# Minibinder design against a ribonuclease P protein

The binder covers an arginine-rich helical surface, and the loops beside it, on the ribonuclease P protein component from Verrucomicrobiota. Among the positive charges lies a small nonpolar patch of alanine and valine. All structures and binding effects described here are computed predictions, not laboratory measurements.

Target sequence: MQKRLRFSKSRRLTLDLEFQRVRTEGSSVRGETLTLGVLKNAEPNAAARAGFITSRRVGSAVVRNRTRRRLREIFRKHQHKISGGVWIVTIATVGAARVTFPALEDEWLRLAERASILAL

Starting design, a 92-residue minibinder: DEEKRRAAREAAEVLLEAVRRGERNPLVLAYGYAIVSEALDELGEDEDEEDPDEDEEVREIKALARRAREEAVRYLGVSRDELDDLALRLQQ

Co-folded model of the target and the binder:
Amino acid sequence: MQKRLRFSKSRRLTLDLEFQRVRTEGSSVRGETLTLGVLKNAEPNAAARAGFITSRRVGSAVVRNRTRRRLREIFRKHQHKISGGVWIVTIATVGAARVTFPALEDEWLRLAERASILAL
Amino acid sequence: DEEKRRAAREAAEVLLEAVRRGERNPLVLAYGYAIVSEALDELGEDEDEEDPDEDEEVREIKALARRAREEAVRYLGVSRDELDDLALRLQQ
Repeated sequence: MQKRLRFSKSRRLTLDLEFQRVRTEGSSVRGETLTLGVLKNAEPNAAARAGFITSRRVGSAVVRNRTRRRLREIFRKHQHKISGGVWIVTIATVGAARVTFPALEDEWLRLAERASILAL
Repeated sequence: DEEKRRAAREAAEVLLEAVRRGERNPLVLAYGYAIVSEALDELGEDEDEEDPDEDEEVREIKALARRAREEAVRYLGVSRDELDDLALRLQQ
């Protein structure tokens, strides 16, 4: 049984196909511990949606769960700044679990700016 | 994956029972929490995520896991981050 379609939060990406679309049709910006995959105009006239992936190399389930929890909070805090119609996949890699929350947040915001997804 | 669902349910029940019987060793409770987290991860599940389309059984297991964690942190008098830190030390 594959992962079922999940609609957990109004702005969450959950489907494998959605993640694949961002990977194949979008672009990416890479930081020190995070990579943002971005697909602009994925759903015109809709609010931005976000998905979060933790690499197995990030650590155990506890480590990965906490990392995803922090990334969801960062998105929640800043989602009003993000252009509509965008799908964003944030991928945490080695080191994301070792930085402070403010450092992770600063990295995320820098990447979002580089990806040109922040609305004015 | 009936086997993985059974394992996740049992892990959550074991942790909850340990809390309710007054387990004094915080590391035992943190280990139990790590086991619950791993069992949910094997199902592709995160206890903090809700999916309106998920199986009722999976929803029940995640609710049980959340309850076990909530009671564990309350019993130990720690934050969730502190429980995570205890669990992480066991994995080093």

At the start, binder helix 2 lies against target Ala61, and its Asp41 pairs with target Arg56 and Arg64. The acidic loop that follows reaches target Arg12, Arg68, Arg69 and Arg72. Binder helix 4 covers target Val62 and Val63 and forms salt bridges with target Arg66 and Arg69. Each trial mutates the working design, meaning the best so far, and is compared with it.

## Trial 1: E38L

E38L is predicted to be very harmful. In binder helix 2, Glu38 rests against target Ala61 and hydrogen-bonds to its backbone. With leucine there, the binder has no reliable placement on the target. Leucine offers nonpolar surface, but its side chain cannot form a hydrogen bond, which suggests that the bond helps locate the helix. The starting design remains the working design.

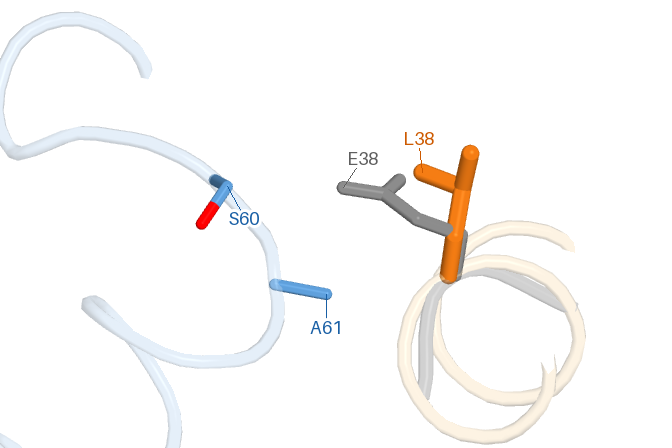
E38L laid onto the earlier design's pose, with the old side chain in gray, the new one in orange, and target Ser60 and Ala61 in blue. Throughout, dashed lines are the polar contacts of just the one model drawn; a bond that most other predictions lack is treated as absent in the text.

## Trial 2: D51N+D84Y

With D51N+D84Y, the design is predicted to bind far worse. Binder Asp51, in the loop, has no lasting target contact, whereas Asp84 in helix 4 sits against target Val62 and forms a salt bridge with target Arg69. The variant cannot be placed with confidence. Trading that salt bridge for a bulky neutral ring is a plausible cause, but each mutation removes a negative charge and their effects cannot be separated. Neither is kept.

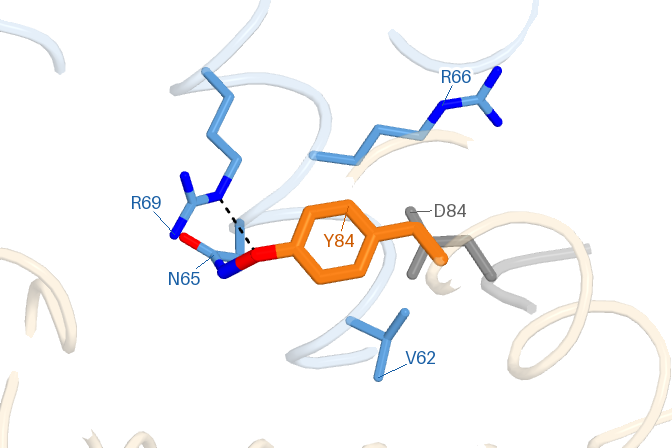
D84Y with target Val62, Asn65, Arg66 and Arg69.

## Trial 3: D51E

D51E is predicted to be helpful. Where binder Asp51 makes no steady contact, the longer glutamate just reaches target Arg12 and Thr14, and the binder shifts on the target. The extra methylene may bring the negative charge closer to this basic target loop, although such light contacts do not fully explain the gain. D51E enters the working design.

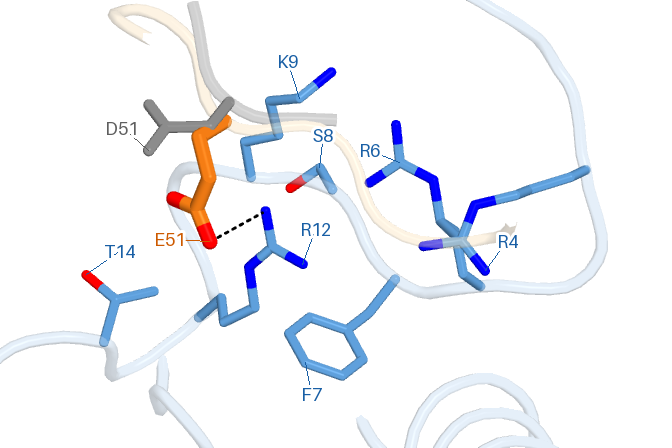
D51E with nearby target residues, including Lys9, Arg12 and Thr14.

## Trial 4: V28A

The V28A variant is predicted to bind about as well as the working design. Position 28 is in binder helix 2, and neither valine nor alanine keeps up a contact with the target. Trimming this side chain appears to cost the interface nothing, but it brings no benefit, so Val28 stays.

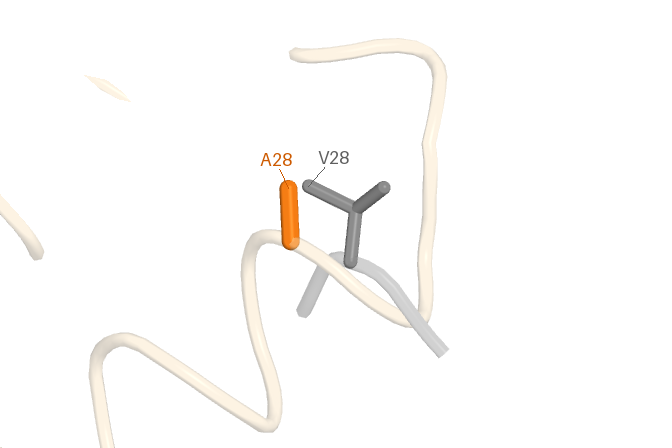
V28A, with no target residue close enough to be drawn.

## Trial 5: E50I

E50I is predicted to be strongly harmful. In the working design, binder loop residue Glu50 lies along target Lys9 and forms a salt bridge with it, while its backbone hydrogen-bonds to target Arg12. The isoleucine variant yields no trustworthy pose. Isoleucine cannot pair with lysine by charge, and its branching next to the backbone may also disturb the shape of the loop. Glu50 is retained.

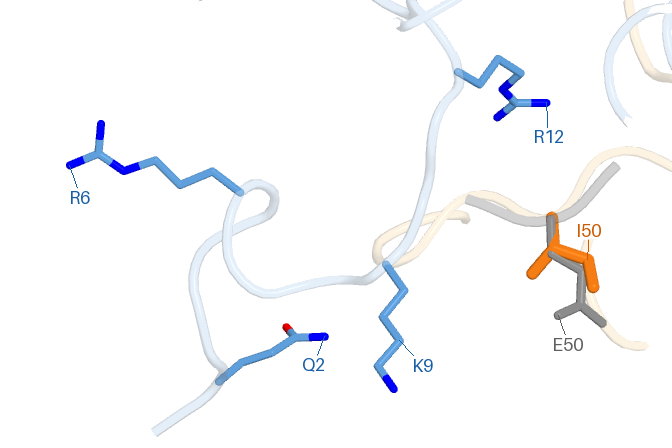
E50I with target Gln2, Arg6, Lys9 and Arg12.

## Trial 6: R80A

After R80A, the design is predicted to bind much worse. Binder Arg80, in helix 4, presses against target Arg69, which brings like charges together. Alanine removes that repulsion but only grazes the target arginine, and the binder moves.

In the new pose, binder Glu38 loses its hydrogen bond to the backbone of target Ala61, and the binder's own Arg69 approaches target Arg69. New contacts of binder Ser37 with target Val62 and binder Asp48 with target Arg72 apparently do not compensate. Position 80 may need a side chain long enough to brace against the target. The mutation is dropped.

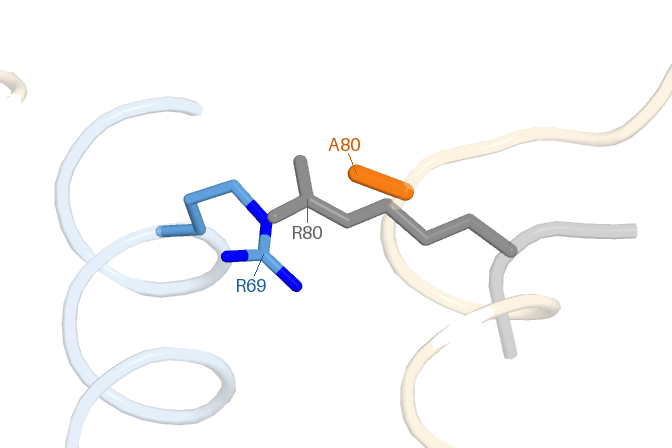
R80A with target Arg69.

## Trial 7: E49R+L88N

Together, E49R+L88N are predicted to be very harmful. Binder loop residue Glu49 lies against target Arg72 in a salt bridge, while arginine in its place only brushes target Arg12 and Thr14. In helix 4, binder Leu88 covers target Val62 and Val63. Asparagine keeps the Val63 contact and hydrogen-bonds to target Ser60, but gives up Val62.

The pose also changes: binder Ser37 settles on target Ala61 and Val62, and binder Glu38 and Gln91 lose their hydrogen bonds to target Ala61 and Ser60, respectively. A positive charge facing arginines and a polar group facing valines could each contribute to the loss. Neither mutation is carried forward.

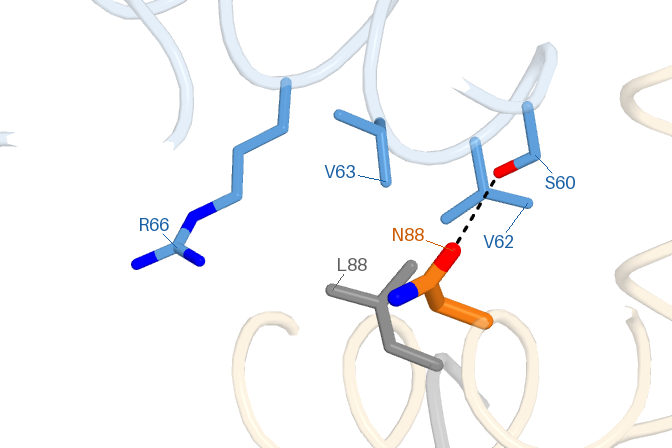
L88N with target Ser60, Val62, Val63 and Arg66.

## Trial 8: L88Y

L88Y gives a design that is predicted to bind far worse. Binder Leu88 fits against target Val62 and Val63, but the tyrosine variant has no dependable pose from which to read new contacts. A reasonable inference is that a large, rigid ring with a polar tip does not fit this small aliphatic patch. The working design keeps Leu88.

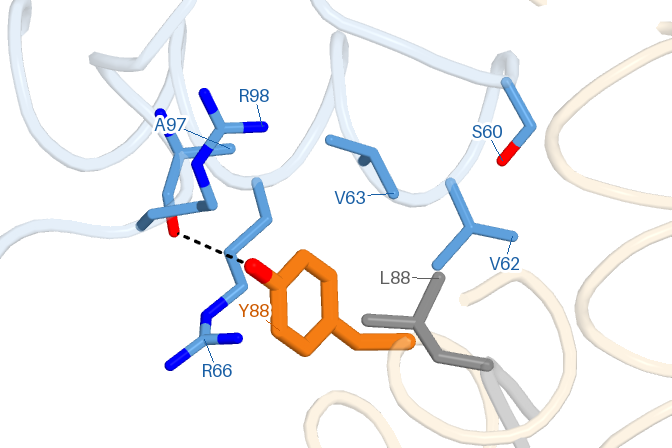
L88Y with target Ser60, Val62, Val63, Arg66, Ala97 and Arg98.

## Trial 9: R80Q

With R80Q, the design is predicted to bind better. Glutamine at binder position 80 rests against target Arg69 as arginine does, without the positive charge. Set beside the alanine result, this suggests that removing the charge helps as long as the side chain can still pack.

The binder shifts at some apparent cost. Its Asp81 loses a salt bridge with target Arg69, its own Arg69 comes near that same residue, and its Glu49 no longer lies against target Arg72, though their salt bridge survives. R80Q joins D51E in the working design.

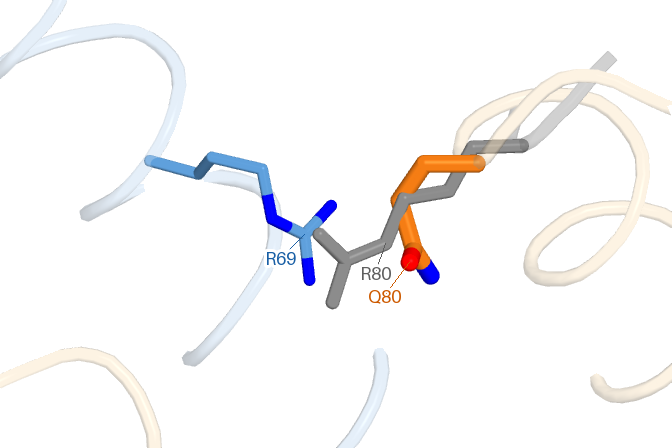
R80Q with target Arg69.

## Trial 10: S37A

S37A is predicted to be harmless, with binding about unchanged. Ser37 in binder helix 2 makes only glancing contact with target Ala61, Val62 and Asn65, and alanine does the same, so the hydroxyl seems dispensable. A hydrogen bond appears between binder Tyr33 and target Arg69 without any clear benefit. The mutation is not adopted.

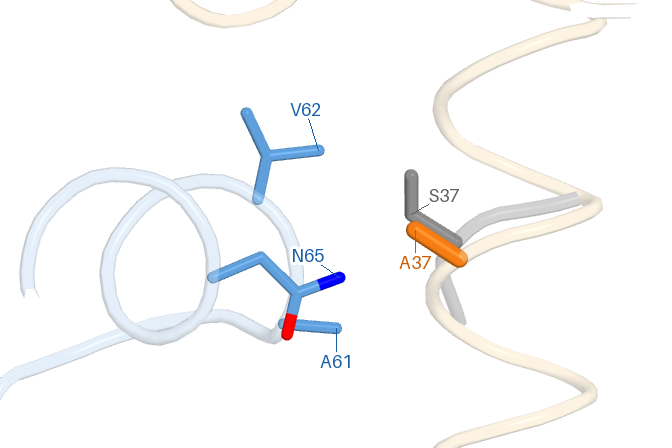
S37A with target Ala61, Val62 and Asn65.

## Trial 11: E49Y

The E49Y variant is predicted to bind worse. In the current working design, binder Glu49 forms salt bridges with target Arg68 and Arg72. Tyrosine instead lies against target Arg12 and Thr14 and hydrogen-bonds to the backbone of target Leu13, while binder Glu50 regains its salt bridge with target Lys9. Charge pairing at position 49 seems to be worth more than these new contacts, and Glu49 stays.

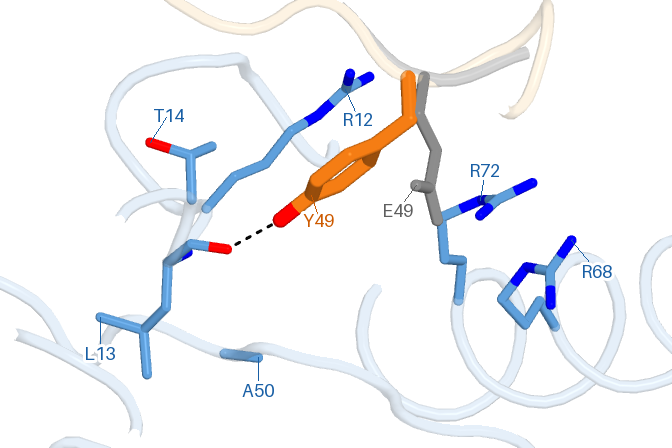
E49Y with target residues including Arg12, Leu13, Thr14, Arg68 and Arg72.

## Trial 12: E47P+L88I

The combination E47P+L88I is predicted to be helpful. In the binder loop, Glu47 hardly reaches target Asn65, whereas proline sits against it. In helix 4, isoleucine covers target Val62 and Val63 as leucine does. Elsewhere, binder Glu50 gains a salt bridge with target Lys9, and binder Glu49 loses its bridge with target Arg68.

Proline may stiffen the loop in a useful shape, and isoleucine preserves the size and aliphatic character that asparagine and tyrosine do not. Neither mutation is tested alone, so the gain belongs to the pair. Both enter the working design.

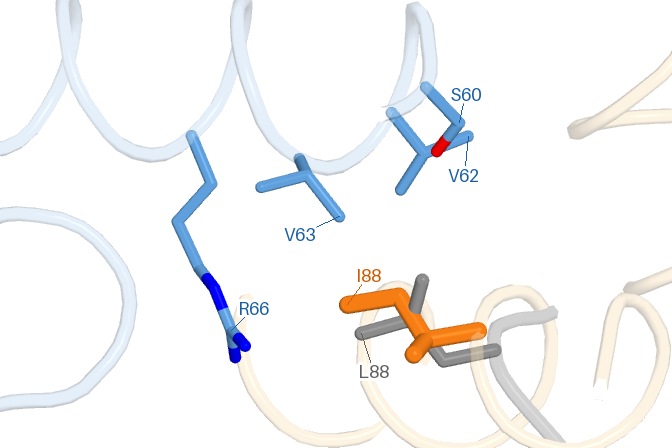
L88I with target Ser60, Val62, Val63 and Arg66.

## Trial 13: Y75Q

Y75Q is predicted to leave binding about the same. Position 75 is in binder helix 3, where neither tyrosine nor glutamine makes a persistent target contact. The salt bridge between binder Glu50 and target Lys9 disappears, which suggests that this bridge alone does not explain the large loss with E50I. The working design is unchanged.

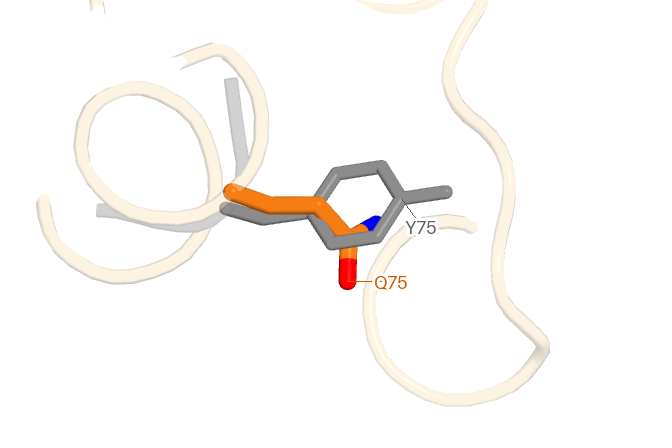
Y75Q, with no target residue near enough to be shown.

## Trial 14: E49P

E49P is predicted to be severely harmful. Binder Glu49 now forms salt bridges with target Arg12 and Arg72 and lies against the latter. With proline, the binder's position on the target becomes uncertain. Like tyrosine, proline removes the charge, but it also restricts the backbone, which may pull neighboring acidic residues out of place and account for the larger loss. It is discarded.

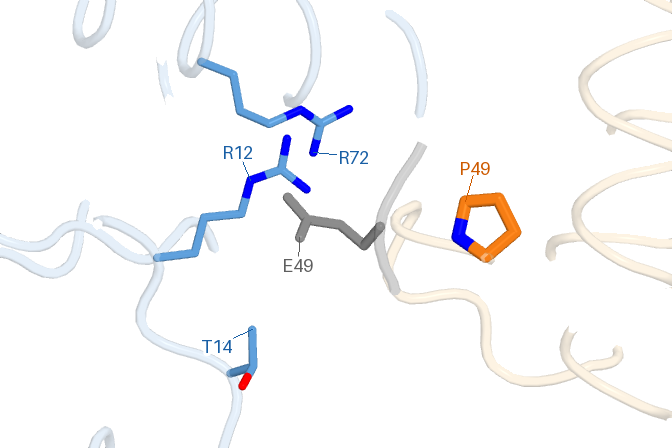
E49P laid onto the earlier design's pose, with target Arg12, Thr14 and Arg72.

## Trial 15: S37A

Repeated on the updated working design, S37A is again predicted to be harmless. Both side chains at binder position 37 skim target Ala61, Val62 and Asn65. Binder Asp46 stops packing against target Arg68, with no evident penalty. Serine and alanine appear interchangeable in both backgrounds, and serine stays.

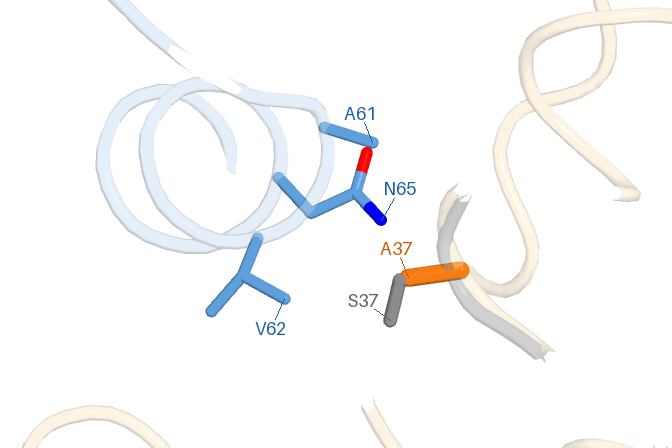
S37A beside target Ala61, Val62 and Asn65.

## Trial 16: E45L

With E45L, the design is predicted to bind about equally well. Binder Glu45 belongs to the acidic loop but has no regular partner on the target, and leucine finds none either. Binder Asp46 again loses its packing against target Arg68. The contrast with positions 49 and 50 suggests that the placement of a charge matters more than the loop's total charge. E45L is not kept.

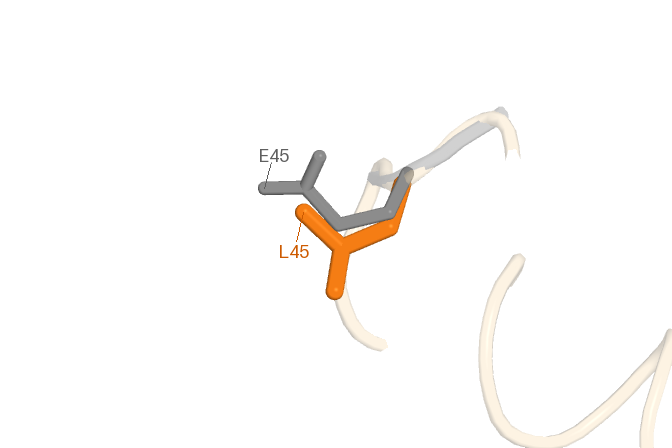
E45L, with no target residue close enough to appear.

## The final design

The best design is the one from trial 12, which carries E47P+D51E+R80Q+L88I and is predicted to bind far better than the starting design. Its interface is modelled with confidence.

Final sequence: DEEKRRAAREAAEVLLEAVRRGERNPLVLAYGYAIVSEALDELGEDPDEEEPDEDEEVREIKALARRAREEAVRYLGVSQDELDDLAIRLQQ

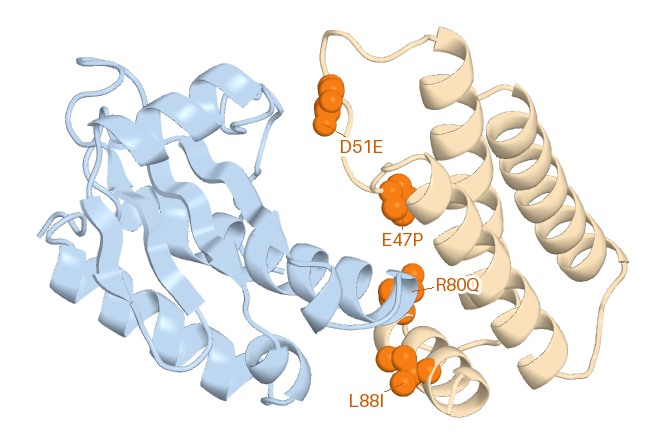
The whole final complex, with the target in pale blue, the binder in pale orange and the side chains that differ from the start as orange spheres.

## What this target wants from a binder

The predictions favor acidic side chains placed directly opposite the target's basic ones. Binder Asp41 pairs with target Arg56 and Arg64. In the binder loop, Asp46, Asp48, Glu49 and Glu50 collectively engage target Lys9, Arg12, Arg68, Arg69 and Arg72, and glutamate is preferred to aspartate at position 51. In helix 4, binder Asp81, Asp84 and Asp85 meet target Arg66, Arg69 and Arg70. Most of these aspartates are never mutated, so their role is inferred from contacts.

Around the nonpolar patch, the predictions favor binder Glu38 for its hydrogen bond to the backbone of target Ala61, and leucine or isoleucine at binder position 88 over target Val62 and Val63. Ile88 is favored in combination with binder Pro47, which rests on target Asn65. Opposite target Arg69, binder position 80 does best with glutamine, which is neutral and long enough to pack.

The changes to avoid, as modelled, are leucine at binder position 38, loss of the glutamate at 49 or 50, alanine at 80 and tyrosine at 88, along with the pairs D51N+D84Y and E49R+L88N. Binder positions 28, 37, 45 and 75 have little or no target contact and tolerate the substitutions tried, without predicted gain.